A methionine on an exposed strand of CcmA, a cell shape determination protein from Chromatiaceae, sits in the middle of the site considered here, offering a binder both a backbone to pair with and a greasy side chain to cover. The binder is a 68-residue miniprotein. Every structure and outcome below comes from a computer model, and none has been measured at the bench.

Target sequence, possibly a single domain: MMFKRQKKSKCSAQLDTLIGEHTRIEGDITFSGGLRVEGYVKGDILAEEEDSLLTISQDGAIEGQVKVPYIILNGSITGDVHARERIELAHQAQIHGDVYYHFIEMAVGAKINGSLIHMEEKQIPNLKLATGADRETTSPIQGLKESNT

Starting binder: SLELPGFRIELELDPYLDEDENGEPYWRVAMYLEPEPDEPGEEPSEEQRREVNRMASERFFAFVEALQ

In silico complex, binder last:
């Protein structure tokens, strides 16, 4: 079947961290599980687990690189986005930057000012194999994470 | 589907209505993109990947805009 609907492969909807509407963060965030951003973040956001979800509310704004497997965007991101599993944009969502995705859903009204770059599942070197899903990787992936961060 | 030398790209655009938390309907478009090389196991070149991304992006954005 050519159609692959990803609605059933939802990550956990558990909320572990909330950055409230009146909160401003300058700095990088590393998280696992559910992160919801209603305020402003200037810095990079990195998820370390395959089931991690970033939700950005309508008033939420991120300026920096976002590397999170599941993203639900209602607000704005300025910077490149790496959504290894799925990204969903609501009707007011705006991205200014390139989007690396595996599956994308976009509401009418959302805007992406940048390129869409499709990623295959096996291009997830940032995973670190923290859960022991290892050694299936082929050797030539060294260039995707030039830093140790 | 899109055709490139030695490579075929399966591109599907799936529009549907969804509802927000208040039951308000809105259109969404899902894009499914699966590259299919003519020879199993072959990887697309960097140039092929760039062209696939360009063609898919143009079609996706045009389709979303047409639903407005």
């Amino acid at each position: 079947m050519m159609f692959k609907r990803q609605k059933k492969s939802k990550c956990s909807a558990q909320l572990d961290t909330l950055i409230g509407e009146h909160t401003r963060i300058e700095g990088d965030i590393t998280f696992s599980g559910g992160l919801r951003v209603e305020g402003y973040v200037k810095g990079d956001i990195l998820a370390e687990e395959e089931d991690s979800l970033l939700t950005i509310s309508q008033d939420g704004a991120i300026e920096g690189q976002v590397k999170v497997p599941y993203i639900i965007l209602n607000g704005s991101i300025t910077g490149d986005v790496h959504a290894r599993e799925r990204i969903e944009l609501a009707h007011q969502a705006q991205i200014h930057g390139d989007v690396y995705y595996h599956f994308i859903e976009m509401a009418v009204g959302a805007k992406i000012n940048g390129s869409l770059i499709h990623m295959e599942e096996k291009q997830i070197p940032n995973l670190k194999l923290a859960t022991g899903a290892d050694r299936e990787t082929t050797s030539p992936i060294q260039g995707l994470k030039e830093s140790n961060t | 589907s899109l055709e490139l030398p030695g490579f075929r790209i399966e591109l599907e655009l799936d529009p549907y209505l969804d509802e927000d938390e208040n039951g308000e309907p809105y259109w969404r478009v899902a894009m499914y993109l699966e590259p299919e090389p003519d020879e199993p196991g072959e990887e697309p070149s960097e140039e092929q990947r760039r062209e696939v991304n360009r063609m898919a992006s143009e079609r996706f954005f045009a389709f979303v805009e047409a639903l407005q």

That methionine is the target's Met106. The binder's third strand runs alongside it, with Trp27, Val29 and Met31 making backbone hydrogen bonds to the target's Val108, Met106 and Ile104, respectively. The binder's helix lies across the neighbouring hydrophobic side chains. This starting design is the current lead until a variant outperforms it.

In round 1, Phe60Val is predicted to diminish binding sharply. Phe60, on the binder's helix, rests on the target's Ile104, Met106 and Leu116, and with valine the model finds no reliable bound arrangement. The short branched side chain probably cannot span all three.

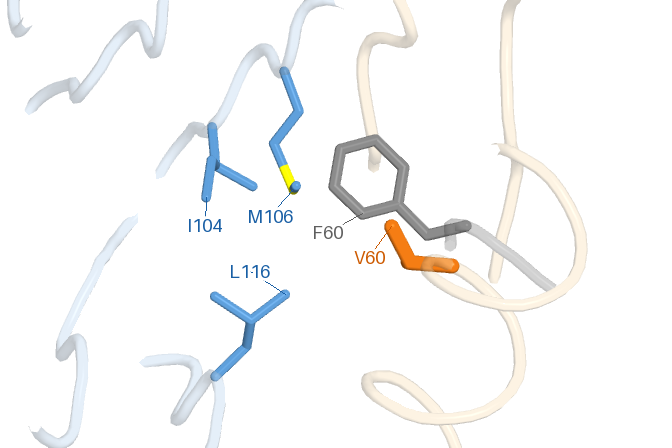
Phe60Val beside the target's Ile104, Met106 and Leu116, with the old side chain gray, the new one orange and target residues blue. The close-ups each come from a single predicted structure, whose polar contacts are dashed; only those that persist from model to model count as bonds in the text.

Round 2 tries Gln68Asn, and predicted binding is essentially unchanged. Both amides touch the target's Val108 from the binder's very end, so one methylene seems to matter little. Gln68 stays.

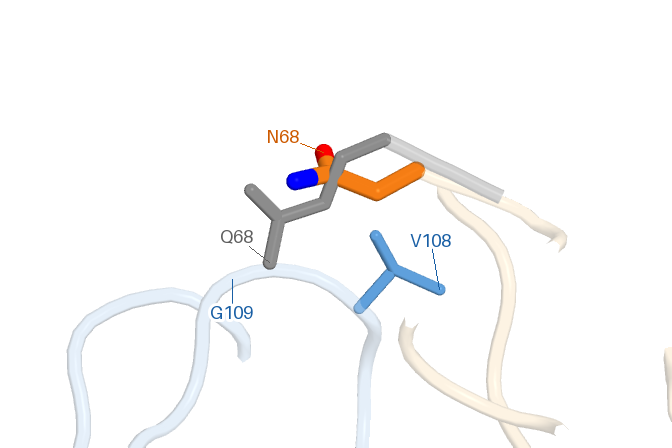
Gln68Asn near the target's Val108 and Gly109.

With Tyr16Asn in round 3, the binder is far less likely to bind, by the model. Tyr16, on the second strand, lies against the target's Glu105 and hydrogen-bonds to it. The variant cannot be placed with confidence, perhaps because asparagine, though able to donate a hydrogen bond, lacks the ring's reach and surface.

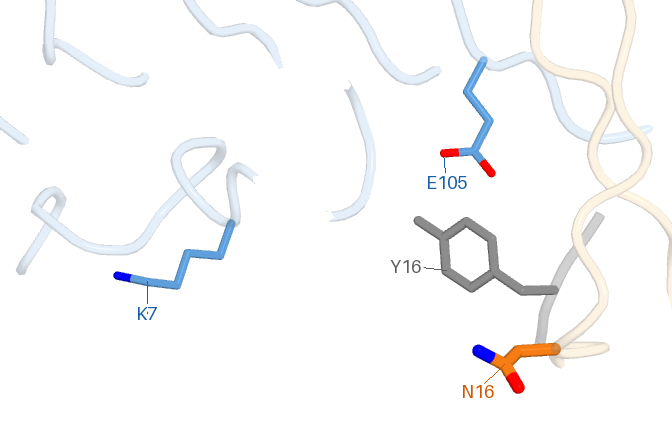
Tyr16Asn with the target's Lys7 and Glu105.

Ser57Met, in round 4, is predicted to weaken binding greatly. From the helix, Ser57 touches the target's Leu116 and hydrogen-bonds to its backbone. Methionine yields no convincing complex, plausibly because it covers that polar backbone without supplying a hydrogen-bonding partner.

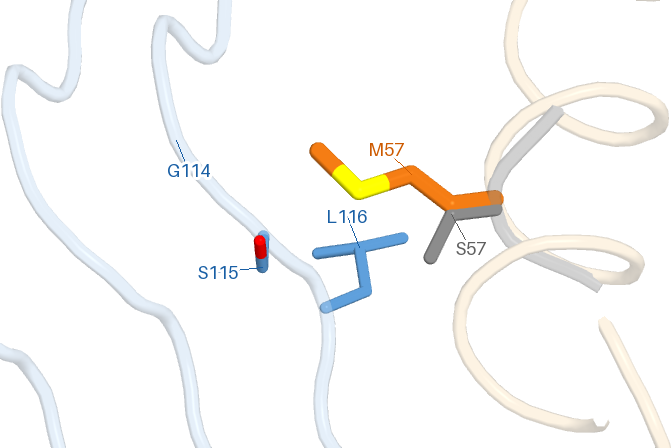
Ser57Met, overlaid on the earlier pose, beside the target's Gly114, Ser115 and Leu116.

Round 5 brings Arg28Gln, which is predicted to diminish binding. Arg28, on the pairing strand, forms salt bridges with the target's Glu88 and Glu105 and leans on Ala107. Neutral glutamine only rests against Glu105 and Met106, and the binder shifts. The acidic pair appears to favor a positive charge here.

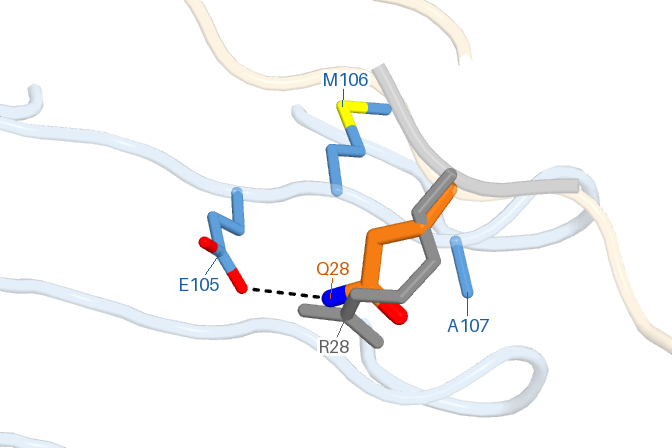
Arg28Gln with the target's Glu105, Met106 and Ala107, the old binder overlaid on the new pose.

The model also rates Tyr32Ile, in round 6, less likely to bind. Tyr32, further along the same strand, stacks up against the target's Phe103, whereas isoleucine only grazes it and the pose moves. A broad ring is probably the better partner for that phenylalanine.

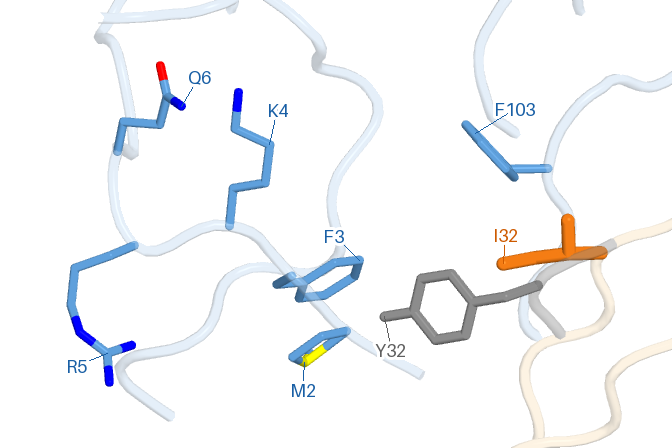
Tyr32Ile with the target's Phe103 and the stretch from Met2 to Gln6.

In round 7, Leu67Phe is predicted to weaken binding. Either side chain reaches the target's Val108 from the end of the helix, but with the ring the binder settles differently, and its Asp18 gains a salt bridge to the target's Lys8. The extra bulk may fit poorly, though the contacts alone do not explain the loss.

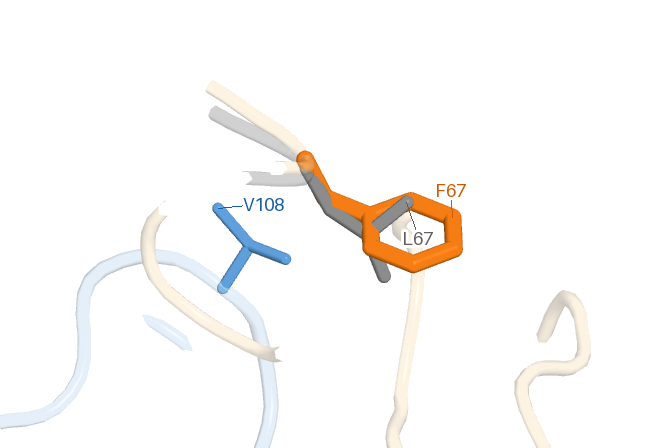
Leu67Phe at the target's Val108, the old binder overlaid on the new pose.

Round 8 combines Trp27Val and Val64Phe, and the pair is predicted to diminish binding severely. Trp27 on the strand and Val64 on the helix both press on the target's Val108, and no dependable complex remains. Removing one ring or crowding in another could each be responsible.

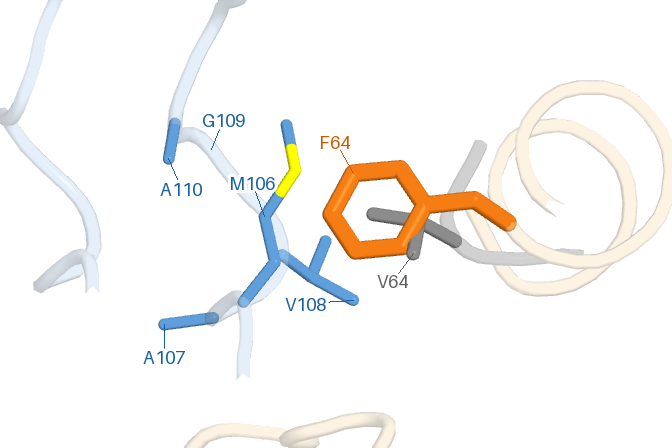
Val64Phe beside the target's stretch from Met106 to Ala110.

Ala30Lys, in round 9, leaves the binder much less likely to bind, by the model. Ala30 sits in the pairing strand against the target's Glu105. Lysine might seem a natural match for that acid, yet no trustworthy pose emerges. A long side chain may lack room where the binder's Tyr16 and Arg28 already converge.

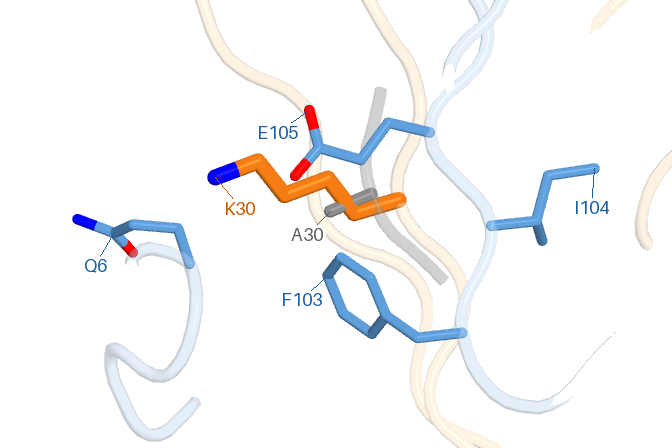
Ala30Lys with the target's Gln6, Phe103, Ile104 and Glu105.

Round 10 tests Tyr16Glu, which is predicted to weaken binding. Glutamate gives up tyrosine's hold on the target's Glu105 and makes no lasting contact of its own. Elsewhere on the binder, Asp14 ends up near the like-charged Glu105, Arg28 loses its bridge to Glu88, and Trp27 no longer rests on Val108. As with asparagine, the missing ring is a likely cause, though why this loss is milder is unclear.

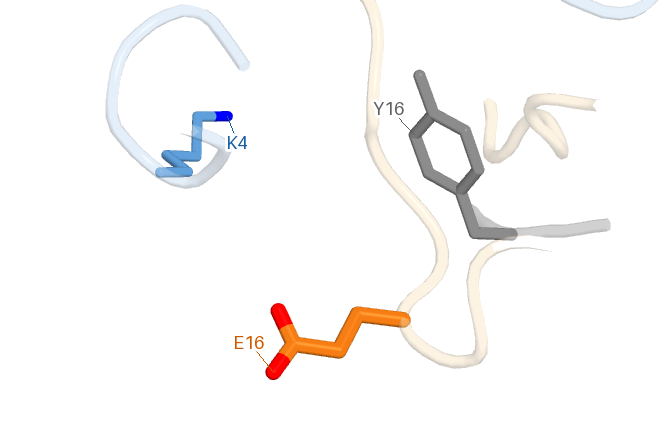
Tyr16Glu with the target's Lys4, the old binder overlaid on the new pose.

Together, Asn53His and Leu67Ile in round 11 are predicted to diminish binding heavily. On the helix, Asn53 touches the target's Ile117 and hydrogen-bonds to the backbone of His118, while Leu67 meets Val108. The model cannot settle on a complex, and the loss cannot be assigned to either replacement alone.

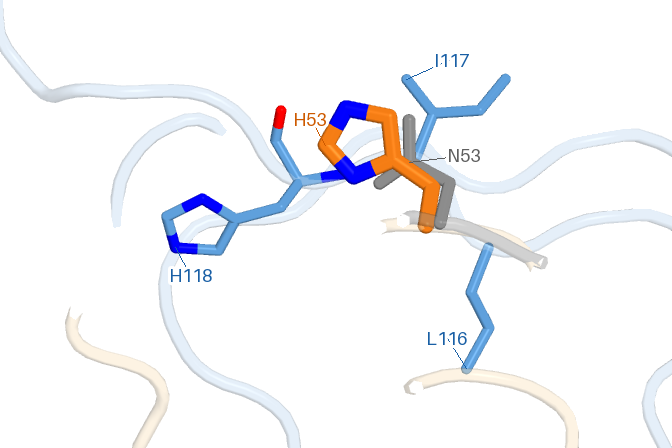
Asn53His, overlaid on the earlier pose, with the target's Leu116, Ile117 and His118.

In round 12, Ser57Gln is predicted to boost binding. Glutamine keeps serine's contact and backbone hydrogen bond with the target's Leu116, adds a hydrogen bond to the backbone of Gly114, and lies against Ser115. Methionine is similar in length, so the polar tip probably makes the difference. This variant becomes the current lead, and Gln57 is carried forward.

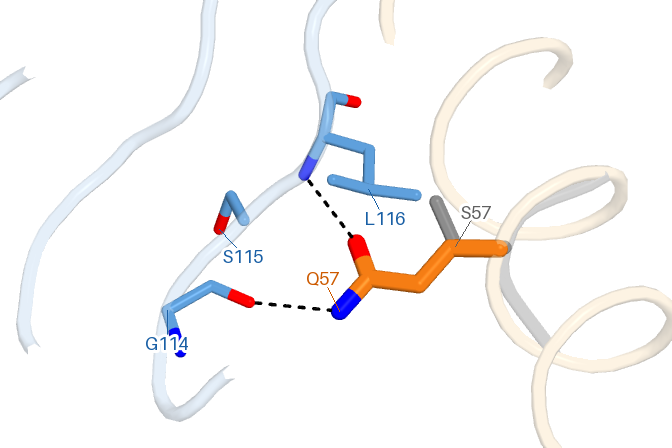
Ser57Gln with the target's Gly114, Ser115 and Leu116, the old binder overlaid on the new pose.

Round 13 pairs Tyr32Glu with Phe60Gly, and the result is far less likely to bind, by the model. The rings that covered the target's Phe103 and its Ile104, Met106 and Leu116 are both gone, as is any credible pose. This agrees with rounds 1 and 6, though the two effects cannot be separated here.

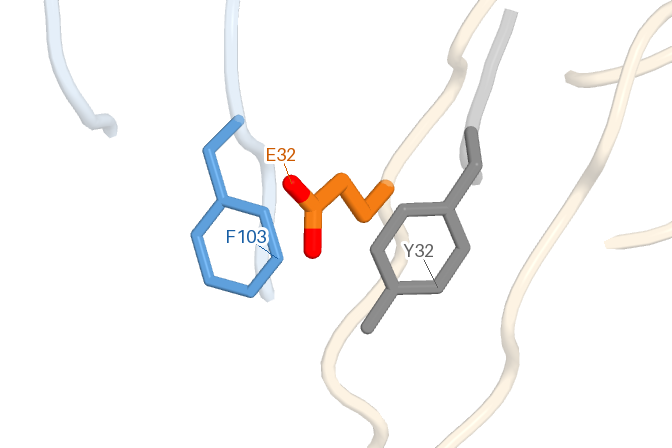
Tyr32Glu beside the target's Phe103.

Asp18Gln and Pro40Ala, in round 14, are predicted to weaken binding greatly. Neither Asp18 on the second strand nor Pro40 in a loop holds a steady contact with the target, yet the variant has no reliable placement. The contacts offer no explanation, although an effect on the binder's own fold is possible.

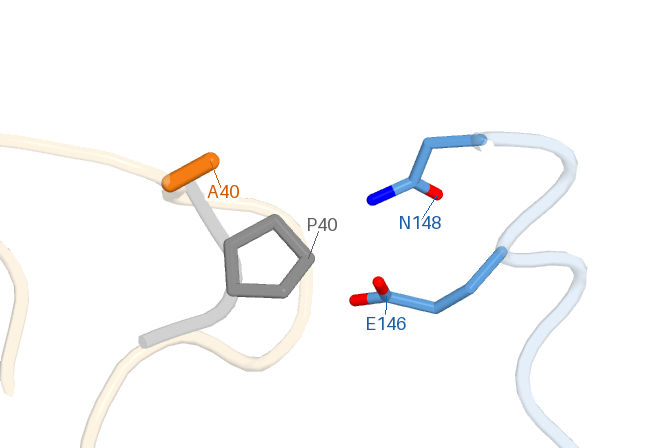
Pro40Ala, overlaid on the earlier pose, with the target's Glu146 and Asn148.

For Phe61His in round 15, the model predicts steeply diminished binding. Phe61 extends from the helix onto the target's Met106, Ile112 and Leu116, and with histidine the complex becomes uncertain. A smaller, polar ring presumably suits this oily surface poorly.

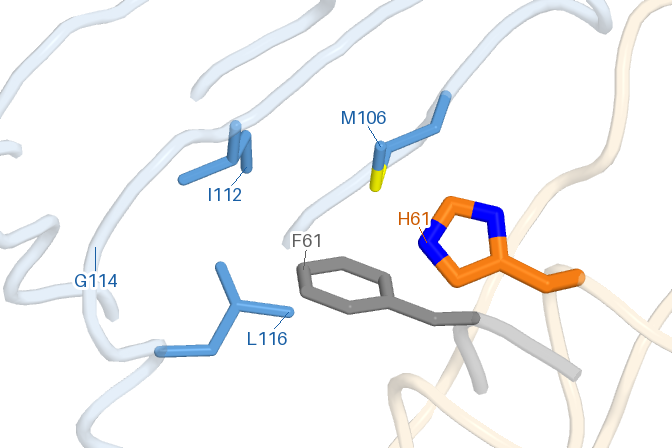
Phe61His among the target's Met106, Ile112, Gly114 and Leu116.

Round 16 makes Leu13Phe and Val64Leu, which together are predicted to strengthen binding. Position 13, on the second strand, has no steady target contact before or after. Leu64 keeps valine's contact with the target's Val108 and also reaches Met106, while the binder's Phe61 loses touch with Ile112. Fuller coverage of Met106 may help, but neither replacement is tested alone. Both join the current lead.

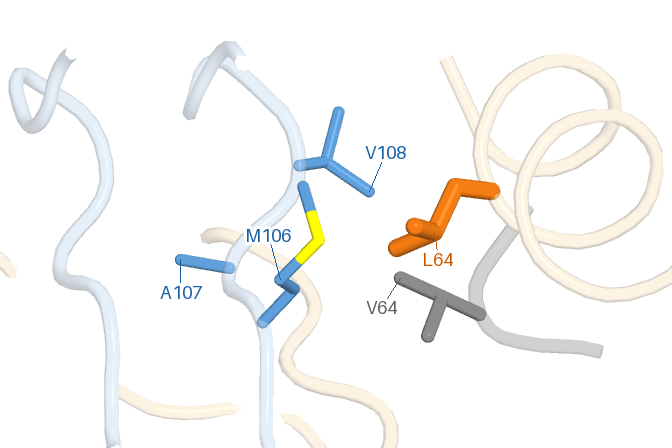
Val64Leu with the target's Met106, Ala107 and Val108.

Glu10Asp, in round 17, makes no appreciable difference to predicted binding. Neither acid engages the target consistently from this spot on the second strand, and the current lead keeps Glu10.

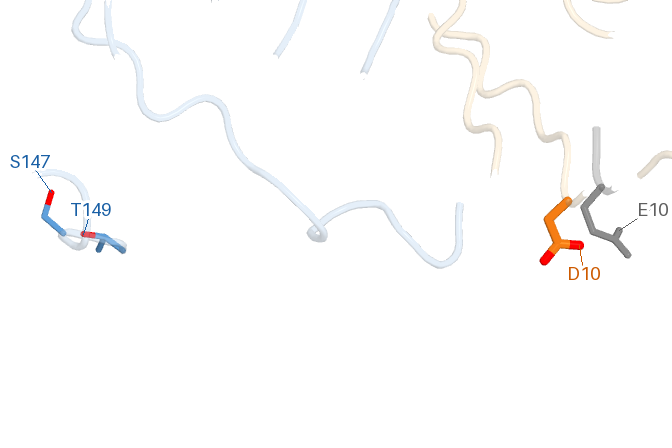
Glu10Asp with the target's Ser147 and Thr149.

The best design overall is the one from round 16, carrying Leu13Phe, Ser57Gln and Val64Leu. It has a confidently modelled interface and is predicted to be far more likely to bind than the start.

Final binder: SLELPGFRIELEFDPYLDEDENGEPYWRVAMYLEPEPDEPGEEPSEEQRREVNRMAQERFFAFLEALQ

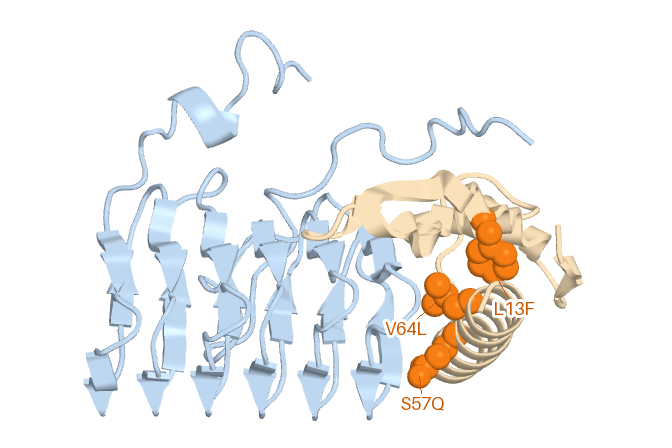
The whole final complex, with the target pale blue, the binder pale orange and the side chains that differ from the start as orange spheres.

Against this target, the predictions favor a binder strand paired with the backbone from Ile104 to Val108, backed by a helix that covers the hydrophobic patch. On that helix they favor phenylalanine at binder positions 60 and 61, over the target's Met106 and Leu116, and leucine at 67 beside Val108. Leucine at 64 also appears to fit, though its support comes from a double replacement. Binder position 57 does best with a long polar side chain, glutamine, that hydrogen-bonds to the backbone of the target's Gly114 and Leu116.

Around the target's Glu88 and Glu105, the predictions favor the binder's Arg28 for charge, Tyr16 for reach and a small residue at 30, with Tyr32 supplying a ring for the target's Phe103. They disfavor shrinking these aromatic side chains or making them more polar, neutralizing position 28, and placing lysine at 30, methionine at 57 or phenylalanine at 67. Shortening the side chain at 10 or 68 appears harmless, but a lack of target contacts does not guarantee that a position is free to change.